# Side-chain swaps in a nanobody against an IS30 family transposase

The target was an IS30 family transposase from Enterococcus.

Target sequence: MNHSIEKRPVKVNKLQAFGHWEADSVLSTIRSKSTLATFVERKTRQYVTYKMPDKSAKSMHIAMRQLIDDYPGAVKSITCDRGTEFLNRIYTSIIEKLGVKIYLAHPYSPHERGSNENHNGLLREYFPKGTTFTKISQEDLDLATQAINKRPRKIHCWKSVEHVFKKELKKLRTV

Starting nanobody, numbered sequentially along the chain: DVQLQASGGGSVQAGGSLRLSCVASQNISDFAILGWYRQVPGSQRERVALIIREITSYAGSVEGRFTISRDNAKNSIYLQMNNLKPEDSAVYYCRAFGIDEYWGQGTQVTVSS

All structures and outcomes described here came from model predictions, and none was measured in an experiment.

## CDR2 and CDR3 near the target's Y126 and G130

The first variant carried I55L in the binder's CDR2, where isoleucine lay against the target's Y126 and A147. The swap was predicted to be tolerated, with no real gain, and the starting design remained the baseline. Leucine kept the contact with A147 but not Y126, while the binder's E101 met the target's K135. The two isomers probably offered similarly useful nonpolar surface.

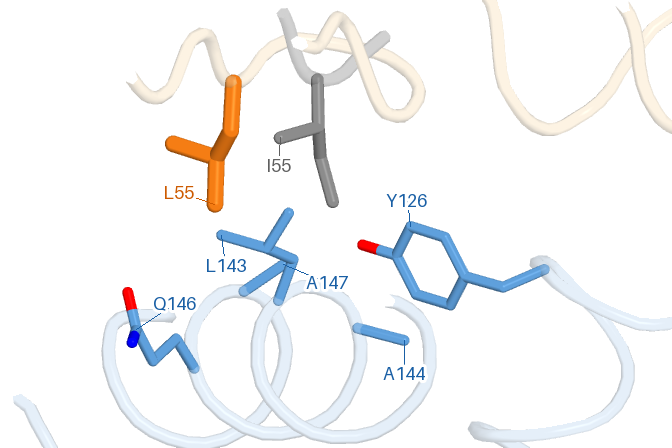
I55L near the target's Y126, L143 and A147, with the old side chain in gray, the new one in orange and target residues in blue. Each close-up shows one of several predicted models, with close polar atoms joined by dashes; a bond that most other predictions lack is treated as absent in the text.

In CDR3, I99R replaced an isoleucine that rested on G130 in a target loop. Predicted binding hardly changed, so the baseline stood. Arginine only grazed the target's G130 and T132, which suggested that the original side-chain contact had contributed little.

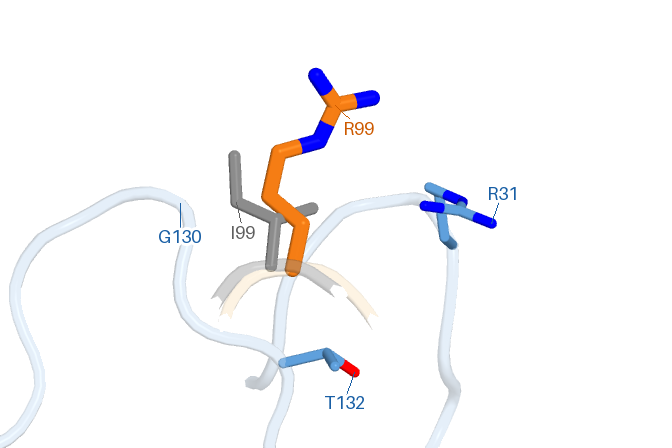
I99R with the target's R31, G130 and T132.

I52L altered a CDR2 residue that sat against the target's helical residues Y126 and L143. This swap was predicted to stabilize the complex, and the variant became the baseline. Leucine kept those neighbors and also reached the target's F127 and A144. Elsewhere, the binder's I99 gained a backbone hydrogen bond with the target's T132 and E101 met the target's K135, although the binder's E54 lost its hydrogen bond to Y126. Leucine branches one carbon farther from the backbone than isoleucine, which may have suited this hydrophobic patch better.

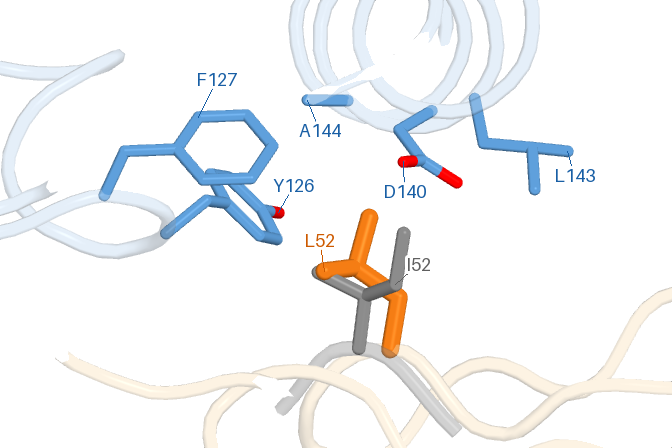
I52L among the target's Y126, F127, L143 and A144.

I99R was tried again on the new baseline, where the binder's I99 touched the target's G130 and hydrogen-bonded to T132 through its backbone. It was expected neither to help nor to hurt and was not kept. Arginine merely brushed T132, without those hydrogen bonds, while the binder's R53 regained contact with the target's E125. The hydrogen bonds were apparently dispensable.

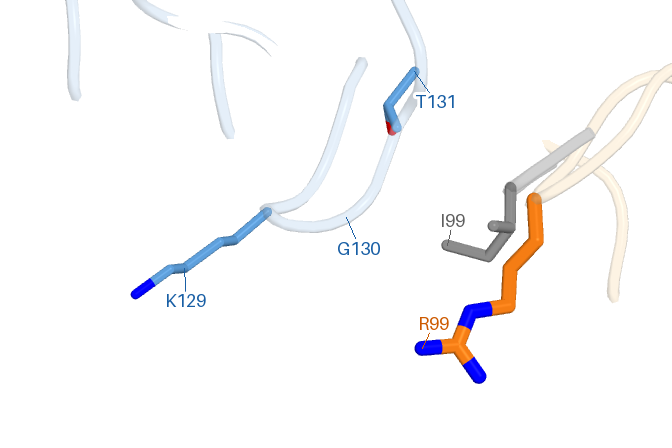
I99R beside the target's K129, G130 and T131.

## CDR3 along the target's T131 to I136

D100E lengthened an acidic binder residue that made only slight contact with the target's T132. The prediction was essentially unchanged, and aspartate stayed. Glutamate was just as peripheral, so the extra methylene seemed to bring the same charge no closer to a useful partner.

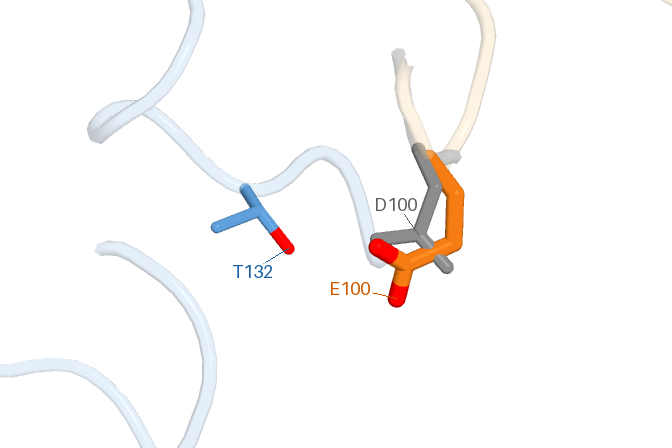
D100E next to the target's T132.

F97K put lysine in place of a binder phenylalanine that nestled against the target's T131, K135 and I136. The swap was predicted to be severely damaging and was discarded. The variant could not be placed on the target with confidence, so its contacts could not be read. Plausibly, a positive charge was unwelcome beside the target's K135 and hydrophobic I136, especially once the nonpolar ring was gone.

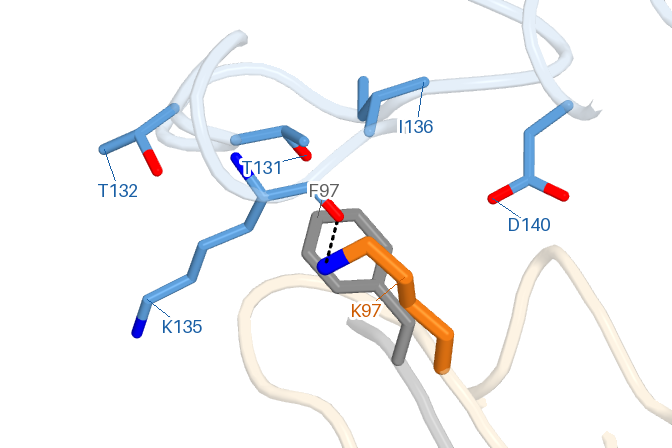
F97K with the target's T131, T132, K135, I136 and D140.

F97L replaced the same ring, with its contacts to the target's T131, K135 and I136, by leucine. The variant was expected to be a stronger binder and took over as the baseline, now carrying I52L + F97L. Leucine kept K135 and I136 and traded T131 for T132. The binder's R47 and R53 gained salt bridges to the target's D140 and E125, respectively, while L52 lost the target's L143 and I99 lost its bond to the backbone of T132.

Taken with the lysine result, this suggested that position 97 needed nonpolar character but not an aromatic ring. The smaller side chain may also have let neighboring residues settle differently.

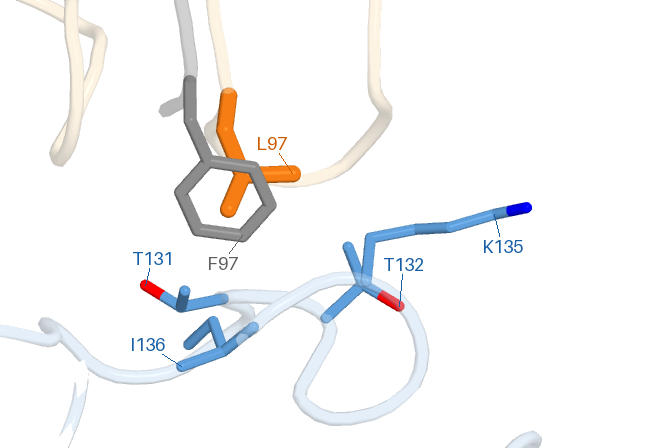
F97L against the target's T131, T132, K135 and I136.

## CDR2 between the target's Y126 and A147

I55Q introduced a polar amide where the binder's isoleucine touched the target's Y126 and A147. It was predicted to destabilize the complex, and isoleucine was retained. Glutamine only skimmed A147. The binder's R47 also lost its salt bridge to the target's D140, and L52 lost the target's F127. Since leucine had been tolerated here, the likely problem was polarity: an amide gives up favorable interactions with water at an interface, and this one found no hydrogen-bond partner on the target in return.

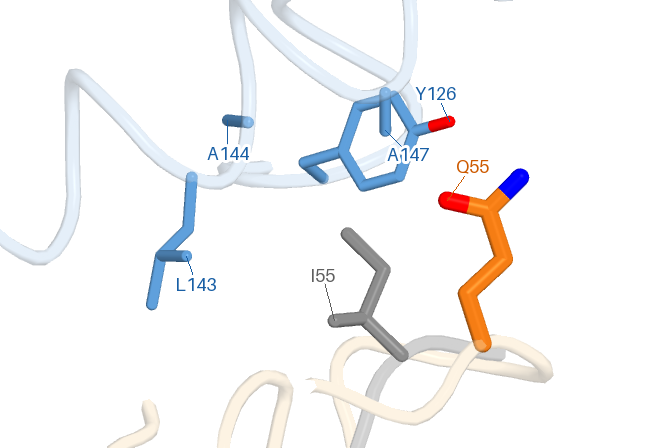
I55Q near the target's Y126, L143, A144 and A147.

R53E reversed a charge in CDR2. The binder's arginine lay against the target's E125 and Y126 and formed a salt bridge with E125, but it was also close to the target's positively charged R151. The reversal was predicted to be advantageous and joined I52L + F97L in the baseline.

Glutamate stayed against Y126 and formed a hydrogen bond with it, and the whole pose shifted. The binder's A32 now met the target's Y126, L50 reached E139, and L52 recovered L143 while giving up F127. The salt bridge from the binder's R47 to the target's D140 was lost. The new hydrogen bond and relief of repulsion from R151 may have outweighed the lost salt bridges, though their effects could not be separated from the shift. A salt bridge alone was evidently a poor guide to whether a residue suited its surroundings.

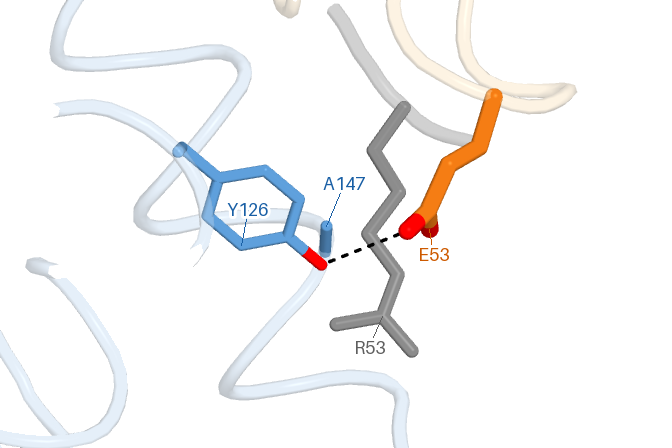
R53E near the target's Y126 and A147, with the old binder laid onto the new pose.

I55L was revisited in the shifted pose, where the binder's isoleucine ran along the target's L143, Q146, A147 and K150. Once more it was predicted to be neutral and was left out. Leucine lost L143 but held the others, consistent with a helix surface that accepted more than one aliphatic shape.

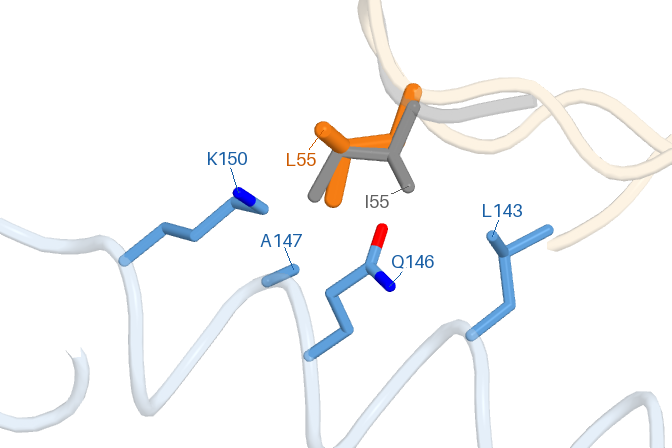
I55L along the target's L143, Q146, A147 and K150.

## The target's P128 to T132 loop

I99R returned as well, with the binder's isoleucine now only loosely skirting the target loop from P128 to T132. No appreciable change in binding was expected, and the baseline held. Arginine settled against the target's G130 but formed no salt bridge, so its charge probably had little to offer.

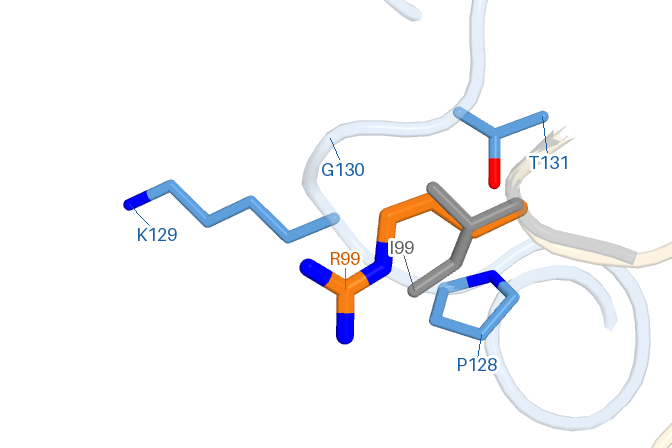
I99R beside the target's P128, K129, G130 and T131.

## CDR2 facing the target's Y126 and L143

E53F placed an aromatic ring where the binder's glutamate touched and hydrogen-bonded to the target's Y126. This variant was expected to be a much weaker binder, so glutamate stayed. Phenylalanine still lay against Y126, but its side chain could not form the hydrogen bond. Contact between the rings apparently did not make up for losing the carboxylate.

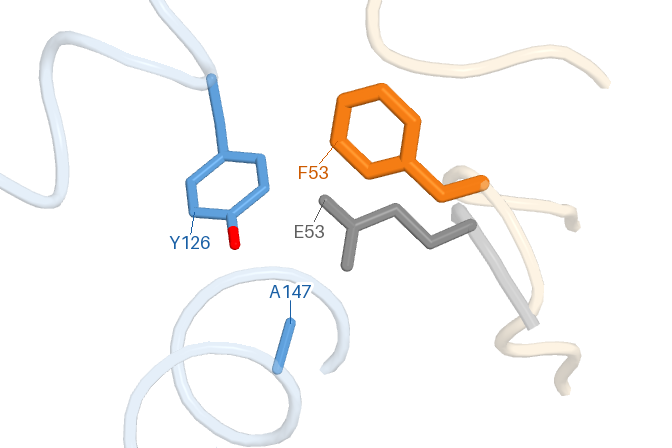
E53F with the target's Y126 and A147.

T56I changed a binder threonine at the fringe of the target's L143. The swap was predicted to be tolerated without benefit and was not carried forward. Isoleucine remained marginal to L143, although the binder's I33 gained a contact there. Position 56 was probably too far out for added hydrophobicity to matter.

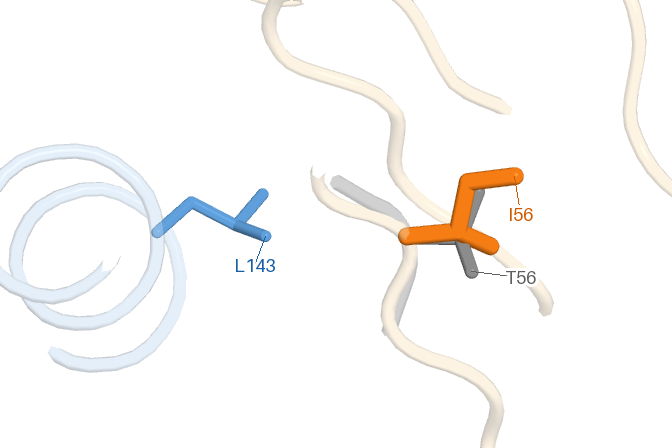
T56I near the target's L143.

With E53Y, the binder glutamate bonded to the target's Y126 gave way to a ring bearing a hydroxyl. The swap was expected to hurt, and the baseline was kept. Tyrosine touched Y126 but, despite its hydroxyl, made no hydrogen bond to it, again pointing to the value of the carboxylate. The contacts did not explain why the predicted penalty was smaller than for phenylalanine.

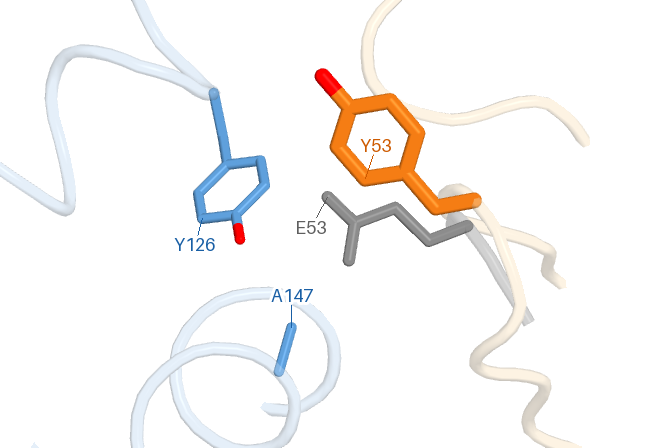
E53Y with the target's Y126 and A147.

I55V shortened the binder side chain that spanned the target's L143, Q146, A147 and K150. Predicted stability stayed about level, and isoleucine remained. Valine no longer reached K150 but kept the rest, and the binder's I33 picked up L143. Across the swaps at position 55, nonpolar character seemed to matter more than exact size or branching.

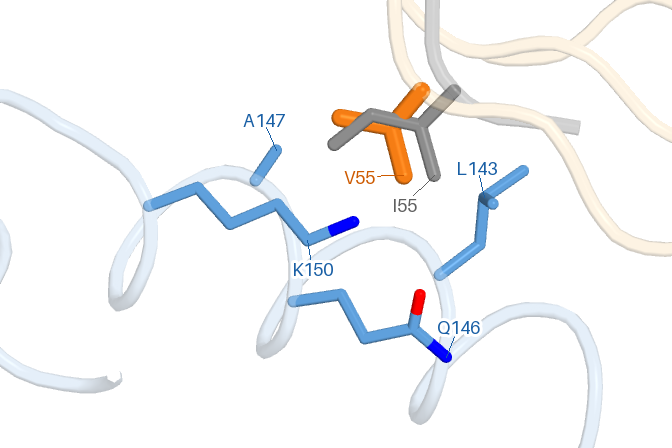
I55V along the target's L143, Q146, A147 and K150.

S57N enlarged a binder serine that by now only brushed the target's L143. The exchange was predicted to make little difference and was not adopted. Asparagine made fuller contact with L143, but a polar amide probably gained little from lying against leucine.

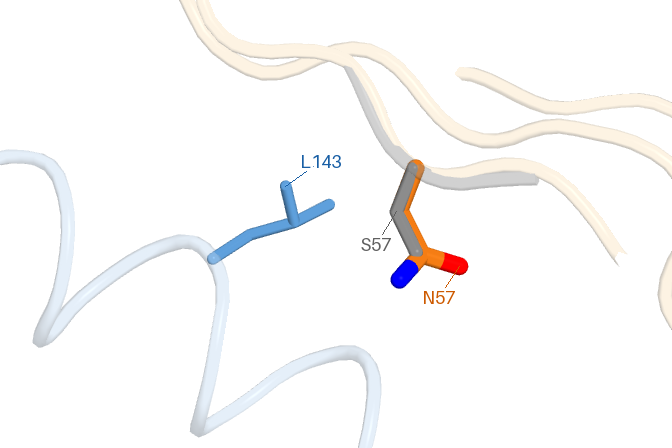
S57N next to the target's L143.

## CDR3 beside the target's G130

I99Q put a neutral polar side chain in place of the binder isoleucine that skirted the target's P128 to T132. It was predicted to be tolerated, no more, and the baseline was unchanged. Glutamine made similarly faint contacts from K129 to T132. The amide that had been costly at position 55 seemed harmless here, perhaps because it could stay in contact with water.

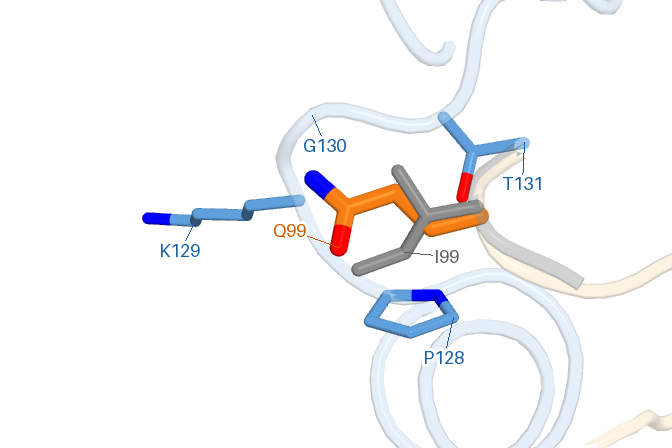
I99Q beside the target's P128, K129, G130 and T131.

I99K gave that same isoleucine, lightly touching the target's P128 to T132 loop, a positively charged replacement. The variant was expected to bind about as well as the baseline and did not displace it. Lysine rested on the target's G130, much as arginine had. With nonpolar, polar and basic residues faring alike, this side chain appeared to contribute little.

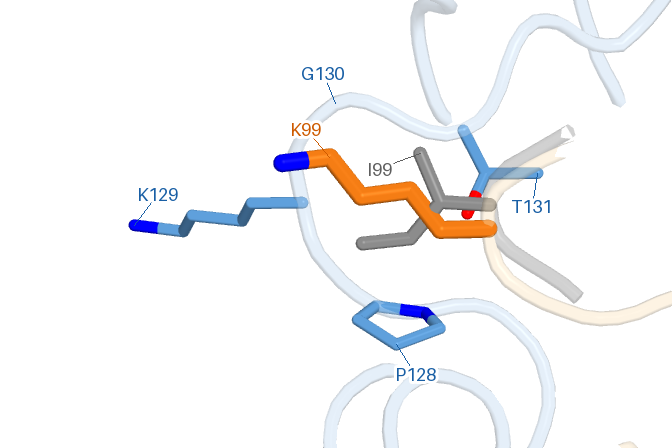
I99K beside the target's P128, K129, G130 and T131.

## What the target wants from a binder

The best design overall carried I52L + R53E + F97L. It was expected to be a much stronger binder than the starting nanobody, and its interface was modelled with confidence.

Final sequence: DVQLQASGGGSVQAGGSLRLSCVASQNISDFAILGWYRQVPGSQRERVALILEEITSYAGSVEGRFTISRDNAKNSIYLQMNNLKPEDSAVYYCRALGIDEYWGQGTQVTVSS

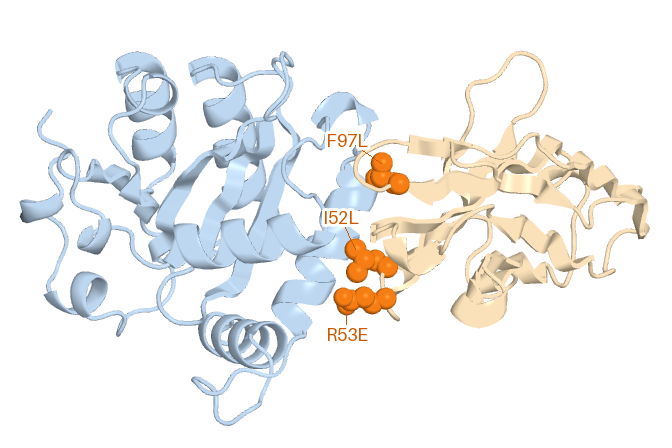
The final complex, with the target in pale blue, the binder in pale orange and the side chains that differ from the start as orange spheres.

The predictions favored aliphatic side chains against the target's helices, with polar partners at specific sites. In CDR2, leucine was preferred to isoleucine at binder position 52, where it met the target's Y126, L143 and A144. Position 55 took isoleucine, leucine or valine along the helix around A147. Position 53 did best with glutamate, hydrogen-bonded to the target's Y126. In CDR3, leucine was favored at position 97, where it ended up against the target's D140 in the final model.

Several unchanged binder residues completed the modelled interface, though no swap tested their importance. A32 touched the target's Y126, I33 lay against F127 and D140, R47 met E139, and L50 met E139 and L143. The binder's R95 formed a salt bridge with the target's D140 and a hydrogen bond to the backbone of K135, while the binder's E101 paired with the charge of K135.

The predictions argued against lysine at binder position 97, glutamine at 55, and aromatic rings or the original arginine at 53. Positions 56, 57, 99 and 100 accepted the swaps tried but offered no predicted gain.